Target, a bacterial polymerase beta nucleotidyltransferase domain-containing protein: MTLLQRLDRERVERREALRLEVRQQLRDVLRRLNPASEVVIFGSVAEPFHFTETSDIDLALAAEPAGLSIYQLTGLLAEEMGRPVDVILLSECRFRDRILEEGELWTLPR

Starting binder, a nanobody: DVQLQESGGGLVQAGGSLRLSCAASGSINGFDILGWWRQAPGKEREFVARIIVPGKPDLADSVKGRFTISIDSAENTLALQMNRLKPEDTAVYYCFAAYGYEYWGQGTQVTVSS

This is the structural model for those sequences.
């Protein structure tokens, strides 16, 4: 294994570890805020080896969040996560089918 | 406004079967997510099974191989077939639907005696 191959493997592994850490943090925050029974994560946060230090977090909801607006939820998540978060409502999104097919569905206790 | 009504709950001995049904006032196929949740006394309401419409089922690990979720479009109902029931399955079972808002049924009691 060359030095360049080793450095590249280490970068890939570090970024994947970041993705897994961000996912765990996001799950903990969502469990505490509990905005919906189910949340779809999509984009790079949901795709192995595609998340980087500059990536945003993409979420979709099948229903309006409980007890707060989507704008309030987005702001709270961005603050807690220390990075931009985009939250969309599936019933208002033209990419609904793609998001549901390609995304990862998380369930929160009620 | 969508109304959901569960039926089919009751008392059954361990190892037995029950079939729950959920009737919807609107088209059952018009939702993004349809499902069943349950709540035992003193516990949080927990996920049991769902269908991501148009028909991708997903079940909680604790019920895989024992429960089956399905849509009956002709009857406009969501069904949960529960086989090999255990005392741990004792709970109020709620029908759930999501599109724009979350909709919940009133719940139906399932009691599994040992």
């Amino acid at each position: 294994m060359t030095l360049l191959q080793r450095l590249d493997r280490e970068r890939v592994e570090r970024r994947e570890a970041l993705r897994l850490e961000v996912r765990q943090q996001l799950r903990d925050v969502l469990r505490r805020l509990n905005p919906a029974s189910e949340v779809v994560i999509f984009g790079s946060v949901a795709e192995p080896f595609h998340f980087t230090e500059t990536s945003d977090i993409d979420l979709a909801l099948a229903a309006e969040p409980a007890g707060l607006s989507i704008y309030q939820l987005t702001g709270l998540l961005a603050e807690e996560m220390g990075r931009p978060v985009d939250v969309i409502l599936l019933s208002e999104c033209r990419f609904r089918d793609r998001i549901l097919e390609e995304g990862e569905l998380w369930t929160l206790p009620r | 406004d969508v109304q959901l009504q569960e039926s089919g709950g009751g008392l059954v001995q361990a190892g037995g079967s029950l079939r729950l049904s959920c009737a919807a006032s609107g088209s059952i196929n018009g939702f993004d997510i349809l499902g069943w949740w349950r709540q035992a006394p003193g516990k949080e309401r927990e996920f049991v099974a769902r269908i991501i419409v148009p028909g991708k089922p997903d079940l909680a690990d604790s019920v895989k191989g024992r429960f089956t979720i399905s849509i009956d479009s002709a009857e406009n109902t969501l069904a949960l077939q529960m086989n090999r029931l255990k005392p741990e399955d004792t709970a109020v079972y709620y029908c759930f639907a999501a599109y724009g808002y979350e909709y919940w049924g009133q719940g139906t009691q399932v009691t599994v005696s040992s």

The site on the target spans strand residues Glu38, Leu105, Thr107 and Leu108; helix residues Arg31, Arg96, Leu100 and Glu101; and loops at Ala36–Ser37, Ala62–Glu64, Leu90–Ser91 and Pro109–Arg110. The nanobody, numbered sequentially, binds in the model through its framework and all three CDR loops.

All structures and binding effects here are computed, not measured. Each step edits the parent sequence, the best design up to that point.

## Step 1: R50K, F96H, A98N

CDR2 Arg50 forms a salt bridge with target Glu38, packs against Leu105 and hydrogen-bonds to Thr107. In CDR3, Phe96 rests on target Ser37 and Ala98 grazes Ala62. Predicted affinity is much lower, and the edits are dropped. No reliable complex emerges, so the cause is uncertain. Lysine keeps the charge but may not reproduce arginine's flat, hydrogen-bonding end group.

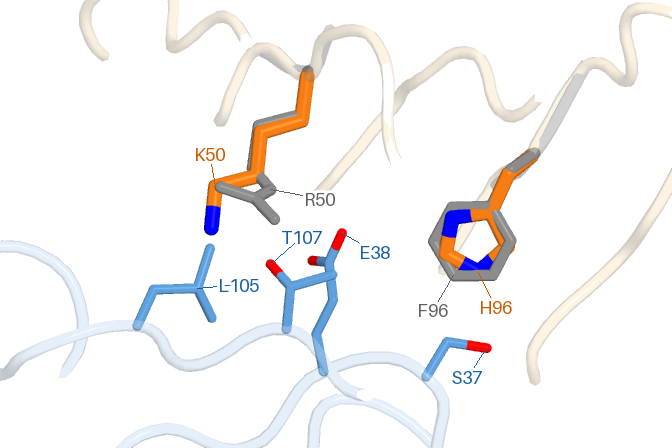
R50K and F96H overlaid on the parent's pose near target Ser37, Glu38, Leu105 and Thr107, with old side chains gray, new ones orange and target residues blue. The close-ups each come from a single predicted structure, whose polar contacts are dashed; the text goes by what most predictions agree on, which may be fewer bonds.

## Step 2: D32I, Y101A

CDR1 Asp32 makes a salt bridge with target Arg96, and CDR3 Tyr101 lies against target Glu64. The pair gives much higher predicted affinity and enters the parent sequence. Ile32 packs against target Ala62, Leu90, Ser91, Arg96 and Leu100, while Ala101 only brushes Ala62 and Ala63. Covering this largely nonpolar patch probably outweighs the lost salt bridge, although neither edit is tested alone.

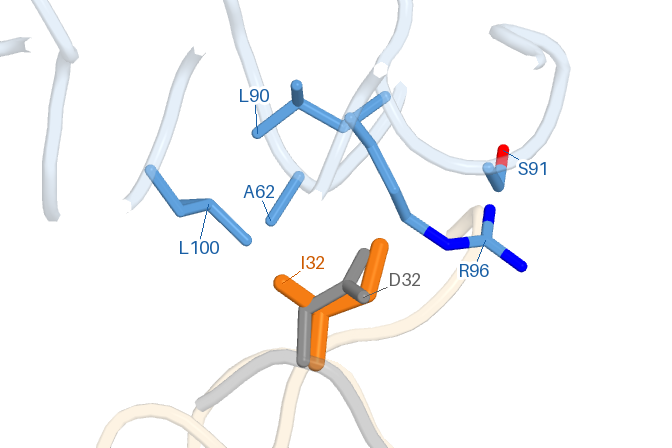
D32I among target Ala62, Leu90, Ser91, Arg96 and Leu100.

## Step 3: I33W, I52W

CDR1 Ile33 touches target Glu38 and Ala62; CDR2 Ile52 touches target Leu100 and Leu105. Predicted affinity is lower, so both isoleucines stay. Trp33 hydrogen-bonds to target Glu38 and additionally reaches Val40, Leu90, Leu100 and Leu105, while Trp52 keeps the same leucine partners. Binder Ile32 loses target Ser91, hinting that the large rings crowd a surface already well filled.

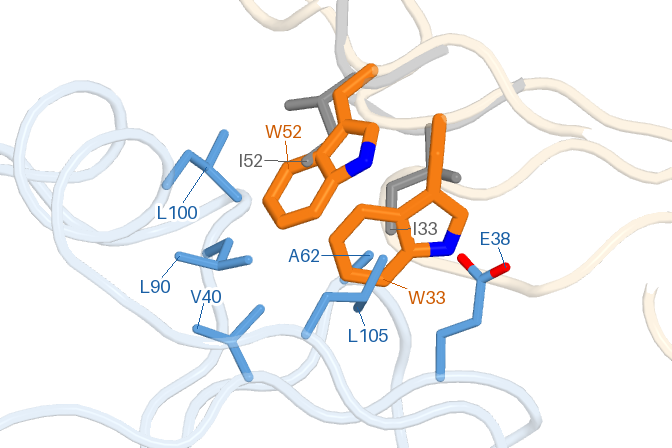
I33W and I52W with target Glu38, Val40, Ala62, Leu90, Leu100 and Leu105.

## Step 4: R50Y, F96Y

Binder Arg50 pairs with target Glu38 and leans on Leu105, while binder Phe96 covers target Ser37. With tyrosine at both positions, predicted affinity is much lower, and the parent sequence stands. The model cannot place this variant reliably. Tyrosine at 50 removes the salt bridge and may be too bulky, but the added hydroxyl at 96 could also contribute.

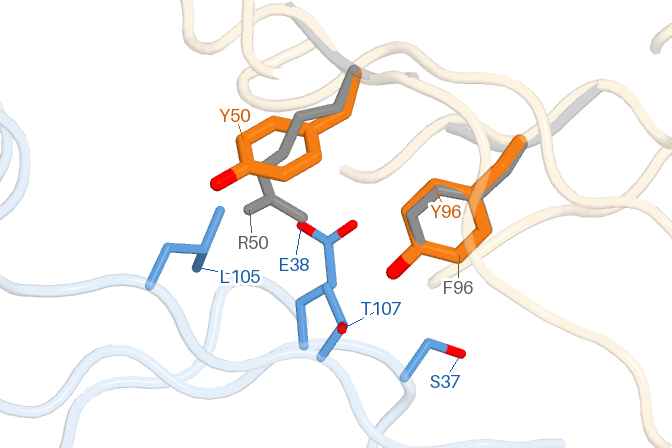
R50Y and F96Y overlaid on the parent's pose near target Ser37, Glu38, Leu105 and Thr107.

## Step 5: L34V, V53S, P57K

Leu34 in CDR1 and Val53 and Pro57 in CDR2 make no steady contact with the target. Predicted affinity is higher, and all three edits are carried forward. Ser53 lightly touches target Asp97 and Leu100, and Val34 and Lys57 remain out of contact. Binder Phe96 now also meets target Glu38. These small changes hardly explain the gain, which may come from loop shape.

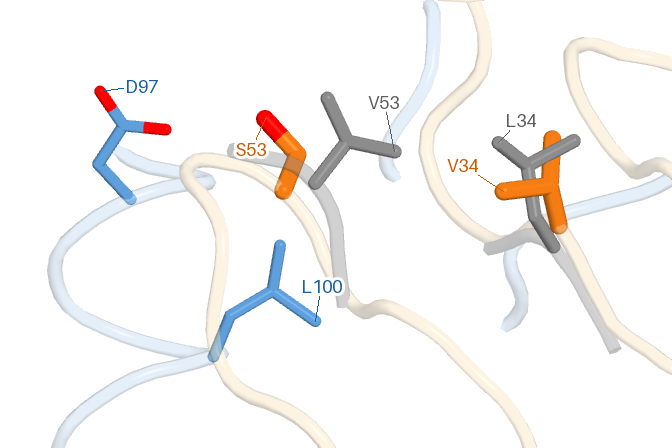
V53S and L34V, with target Asp97 and Leu100.

## Step 6: I52W, Y99L, G100V

Binder Ile52 sits on target Leu100 and Leu105. In CDR3, Tyr99 packs against target Ser91, and Gly100 makes backbone hydrogen bonds with Ala62 and Glu64. The variant is set aside with much lower predicted affinity. Trp52 keeps both leucines, but Leu99 makes only glancing contacts and Val100 loses the bond to target Ala62. A branched side chain may disturb the close backbone pairing that glycine allows.

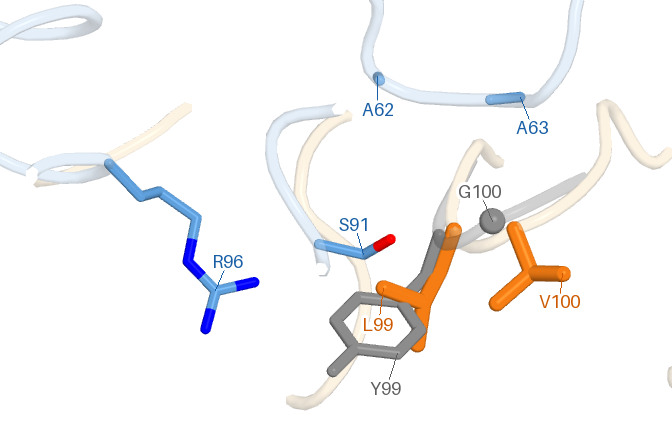
G100V and Y99L near target Ala62, Ala63, Ser91 and Arg96.

## Step 7: I52L, P54N, Y99F

Binder Ile52 contacts target Leu100 and Leu105, CDR2 Pro54 has no steady partner, and binder Tyr99 contacts target Ser91. Predicted affinity is about the same, and the edits are not kept. Leu52 and Phe99 preserve the earlier contacts. Asn54 packs against target Asp97 and hydrogen-bonds to Glu101, but binder Phe96 loses target Glu38, so gains and losses may cancel.

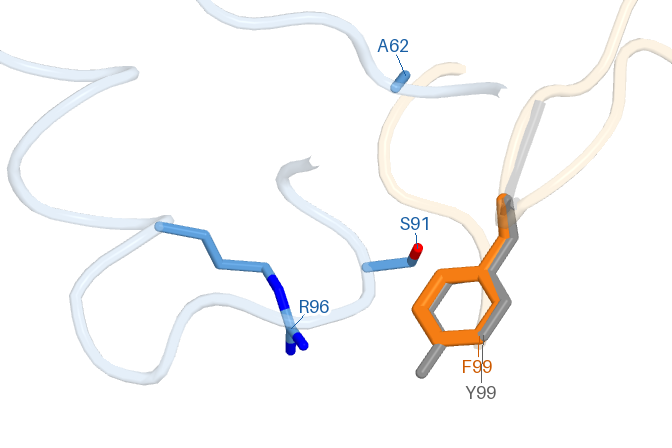
Y99F near target Ala62, Ser91 and Arg96.

## Step 8: I52L, Y99R

The same leucine edit at 52, over target Leu100 and Leu105, now accompanies replacement of the Tyr99 ring that rests on target Ser91. Lower predicted affinity rules the pair out. Leu52 retains only target Leu105, and Arg99 gives up Ser91 and lies close to target Arg96. Since Leu52 is tolerated in step 7, repulsion between the arginines is the likelier cause.

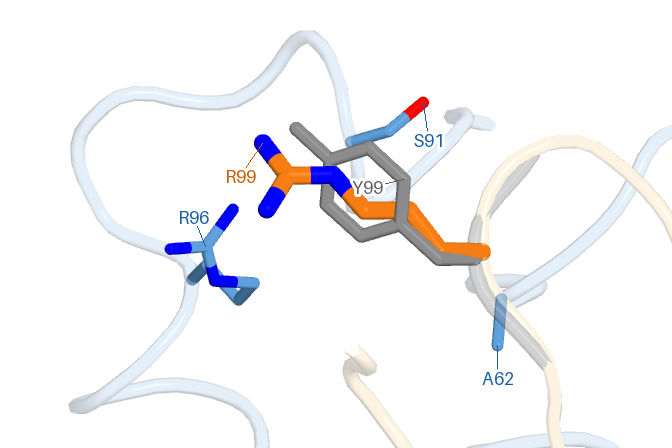
Y99R near target Ala62, Ser91 and Arg96.

## Step 9: P54G, D58Y, A101V

In CDR2, Pro54 has no steady contact and Asp58 skims target Leu105; CDR3 Ala101 skims target Ala62 through Glu64. Predicted affinity barely moves, leaving the parent sequence in place. Tyr58 packs against target Leu105, Gly54 finds no partner and Val101 just reaches Ala63. Binder Trp37 and Arg50 both lose target Thr107, which may offset the new packing.

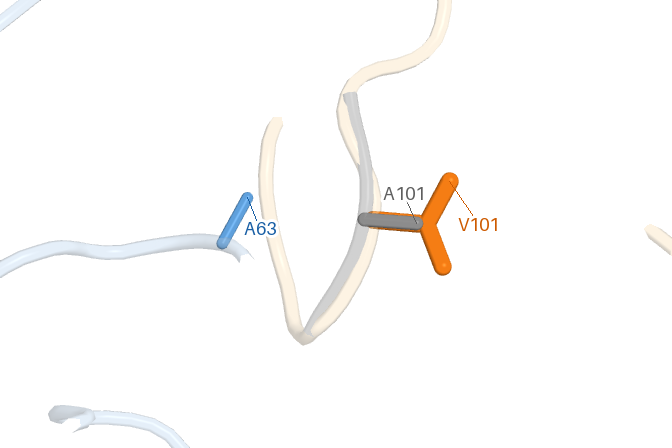
A101V beside target Ala63.

## Step 10: F31M, Y99F

CDR1 Phe31 has no lasting target contact, and binder Tyr99 lies on target Ser91. Predicted affinity is essentially unchanged, and neither edit is adopted. Met31 also stays out of contact, while Phe99 keeps Ser91. The tyrosine hydroxyl appears to add little.

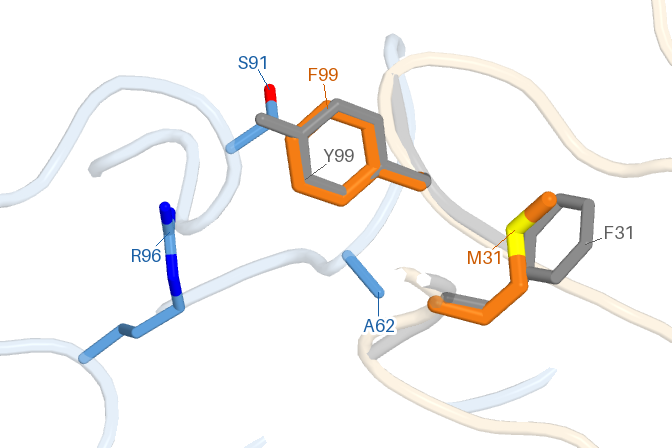
Y99F and F31M, with target Ala62, Ser91 and Arg96.

## Step 11: R50G, A101H

Binder Arg50 engages target Glu38, Leu105 and Thr107, whereas binder Ala101 only grazes the target's Ala62–Glu64 loop. The result is much lower predicted affinity, and the variant is discarded. Its binding position is unresolved. Glycine leaves no side chain to meet the target's strands, a plausible cause, though His101 cannot be excluded.

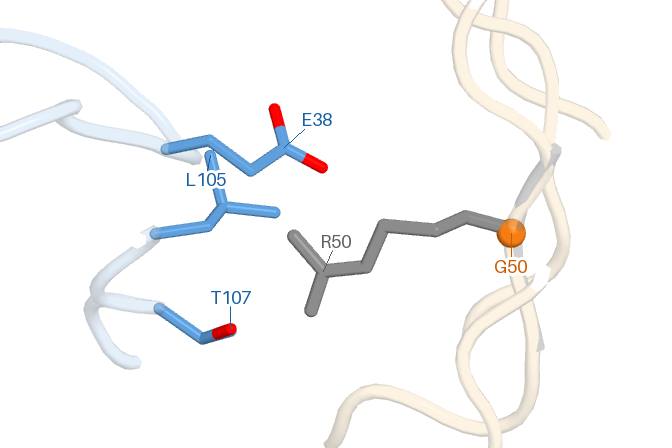
R50G overlaid on the parent's pose near target Glu38, Leu105 and Thr107.

## Step 12: R50Y, G100W, E102L

These edits replace binder Arg50, paired with target Glu38; Gly100, backbone-bonded to target Ala62 and Glu64; and CDR3 Glu102, which hydrogen-bonds to the side chain and backbone of target Ser37 while lying near the like-charged Glu38. Predicted affinity is much lower, and none is retained. No dependable structure results. Each edit threatens a polar anchor, so their effects cannot be separated.

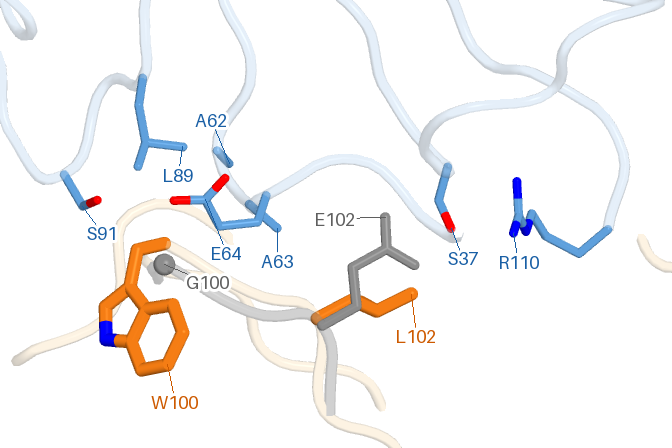
E102L and G100W overlaid on the parent's pose near target Ser37, Ala62–Glu64, Leu89, Ser91 and Arg110.

## Step 13: R50H, D58R

Binder Arg50 holds target Glu38, Leu105 and Thr107, and binder Asp58 lightly touches Leu105. Predicted affinity stays about level, so the parent sequence is unchanged. His50 hydrogen-bonds to target Glu38 and still packs against Leu105, while Arg58 brushes Leu105 and Thr107. The salt bridge is therefore replaceable here, perhaps because histidine preserves both polar and packing contacts and Arg58 supplies positive charge nearby.

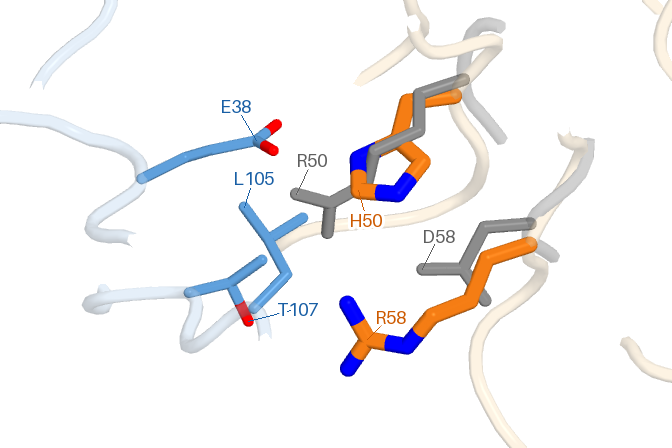
R50H and D58R with target Glu38, Leu105 and Thr107.

## Step 14: P54N, D58G, Y99H

Binder Pro54 lacks a steady partner, Asp58 grazes target Leu105, and Tyr99 packs against target Ser91. Together the edits give higher predicted affinity and form the new parent sequence. Asn54 hydrogen-bonds to target Glu101, Gly58 is out of contact, and His99 keeps Ser91. In the framework, Glu44 gains a salt bridge with target Arg31 and Trp37 reaches Leu108, although Trp37 and Arg50 lose Thr107. Asn54 brings no net gain in step 7, so the benefit probably depends on the other edits or the combination.

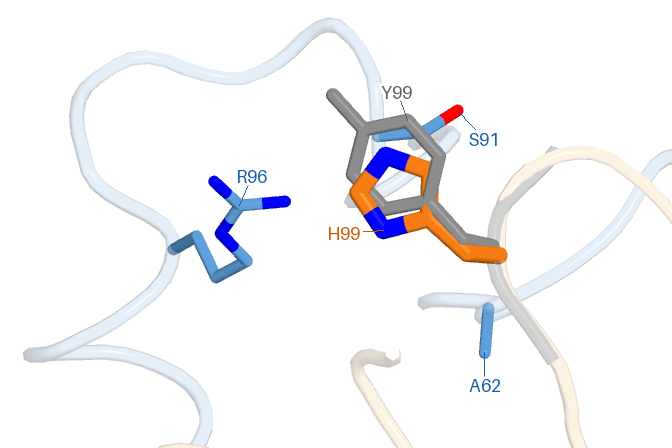
Y99H near target Ala62, Ser91 and Arg96.

## Step 15: R50H, I52T, F96L

Binder Arg50 contacts target Glu38 and Leu105, Ile52 covers target Leu100 and Leu105, and Phe96 meets target Ser37. Predicted affinity is much lower, and the edits are rejected. The complex cannot be modelled with confidence. His50 is tolerated in step 13, so likely causes include reduced nonpolar packing at 52 and 96, or the absence of Arg58.

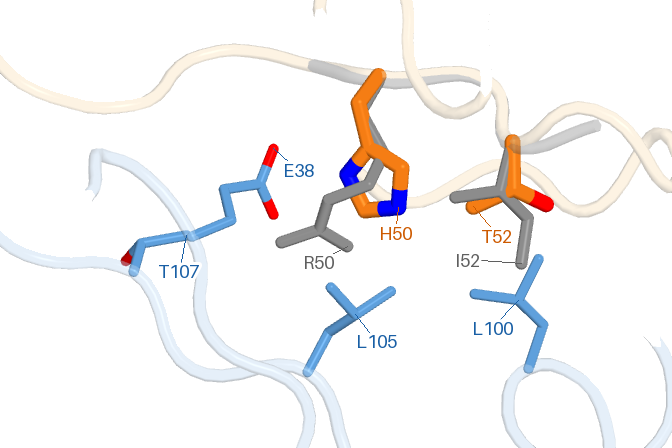
R50H and I52T overlaid on the parent's pose near target Glu38, Leu100, Leu105 and Thr107.

## Step 16: K56R, H99Y, A101V

CDR2 Lys56 hydrogen-bonds to the backbone of target Glu101. Binder His99 touches target Ser91, and binder Ala101 skims Ala62 and Ala63. There is little difference in predicted affinity, and the parent sequence is kept. Arg56 bonds to the backbone of target Leu100 instead, Tyr99 retains Ser91 and Val101 grazes Ala63. The replacements seem to do much the same jobs.

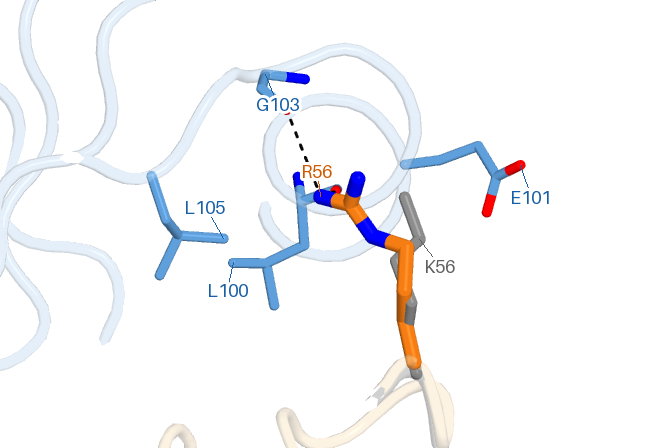
K56R near target Leu100, Glu101, Gly103 and Leu105.

## Step 17: N54W, F96P

Binder Asn54 hydrogen-bonds to target Glu101, and binder Phe96 packs against target Ser37. This pair has much lower predicted affinity and goes no further. No trustworthy binding arrangement is found. Tryptophan may crowd the target's helix, while proline removes the aromatic ring and could distort the base of CDR3.

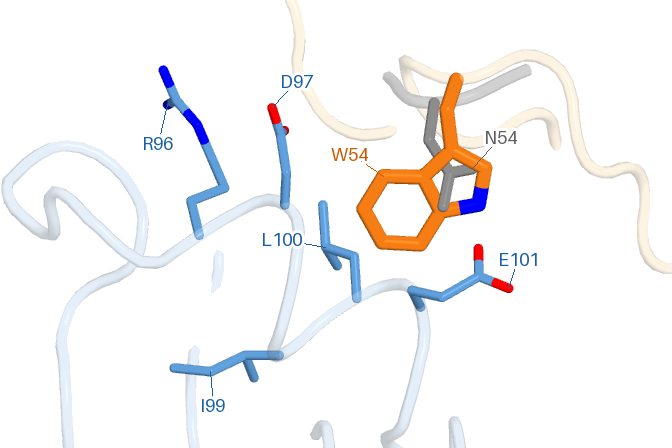
N54W overlaid on the parent's pose near target Arg96, Asp97, Ile99, Leu100 and Glu101.

## Step 18: I32L, I52L, E102R

Binder Ile32 fills the target patch around Leu90 and Leu100, Ile52 covers Leu100 and Leu105, and Glu102 hydrogen-bonds to target Ser37. Predicted affinity is much lower; the parent sequence remains. Leu32 loses target Arg96 and Leu100, Leu52 only grazes its leucines, and Arg102 no longer bonds to Ser37. Binder Glu44 also loses its salt bridge. Looser nonpolar packing and the lost polar anchors probably both matter.

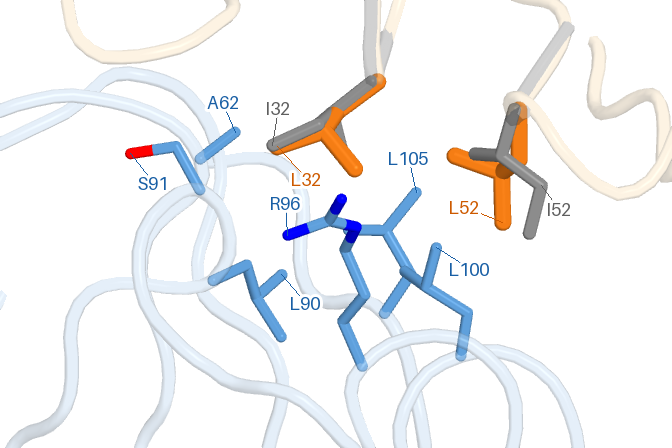
I32L and I52L with target Ala62, Leu90, Ser91, Arg96, Leu100 and Leu105.

## Step 19: R50K, G100D

Binder Arg50 forms its salt bridge with target Glu38, and binder Gly100 pairs with the backbone of target Ala62 and Glu64. Predicted affinity is much lower, and both edits are left out. The binding geometry is again uncertain. Aspartate would bring negative charge near target Glu64 and could upset the backbone pairing, while lysine may be a poor match for arginine's shape.

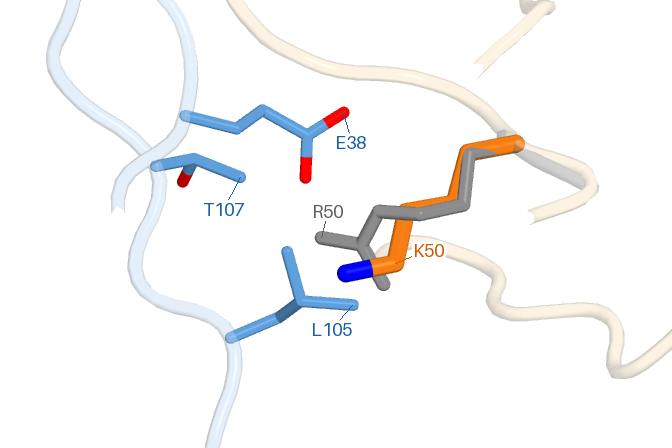
R50K overlaid on the parent's pose near target Glu38, Leu105 and Thr107.

## The final design and what the predictions favor

The best design comes from step 14 and carries D32I, L34V, V53S, P54N, P57K, D58G, Y99H and Y101A. Its interface is confidently modelled, and its predicted affinity is much higher than that of the starting binder.

Final sequence: DVQLQESGGGLVQAGGSLRLSCAASGSINGFIIVGWWRQAPGKEREFVARIISNGKKGLADSVKGRFTISIDSAENTLALQMNRLKPEDTAVYYCFAAHGAEYWGQGTQVTVSS

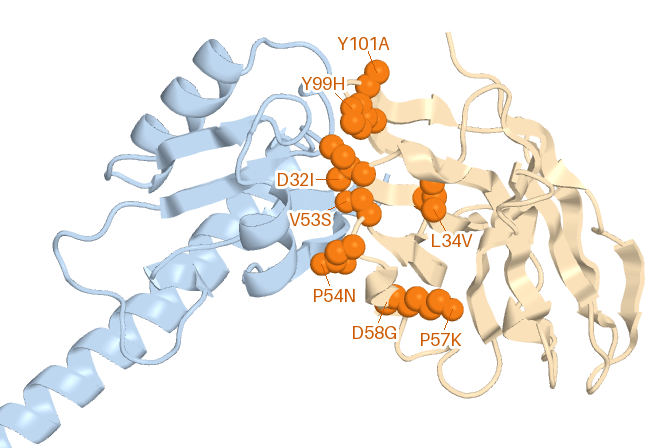
The final complex, with the target pale blue, the binder pale orange and side chains that differ from the start as orange spheres.

The predictions favor isoleucines at binder positions 32, 33 and 52, covering the nonpolar surface formed by target Ala62, Leu90, Leu100 and Leu105. Binder position 50 needs a side chain that both bonds to target Glu38 and packs against Leu105: arginine, or histidine when accompanied by Arg58. In CDR3, the predictions favor Phe96 and Glu102 against target Ser37, Gly100 for backbone pairing with target Ala62 and Glu64, and a ring at 99 against target Ser91, whether histidine, tyrosine or phenylalanine.

At the edges, binder Asn54 and Lys56 donate hydrogen bonds to target Glu101. Framework Trp37, Glu44, Arg45, Phe47 and Trp104 hold the target's Thr107–Arg110 segment, with Glu44 also reaching target Arg31.

The predictions argue against tryptophan at binder positions 33 and 52, arginine at 99 beside target Arg96, and lysine, tyrosine or glycine at 50. Every variant that replaces binder Phe96, Gly100 or Glu102 also has much lower predicted affinity. Because edits always come in groups, these preferences are inferred from combinations rather than from isolated changes.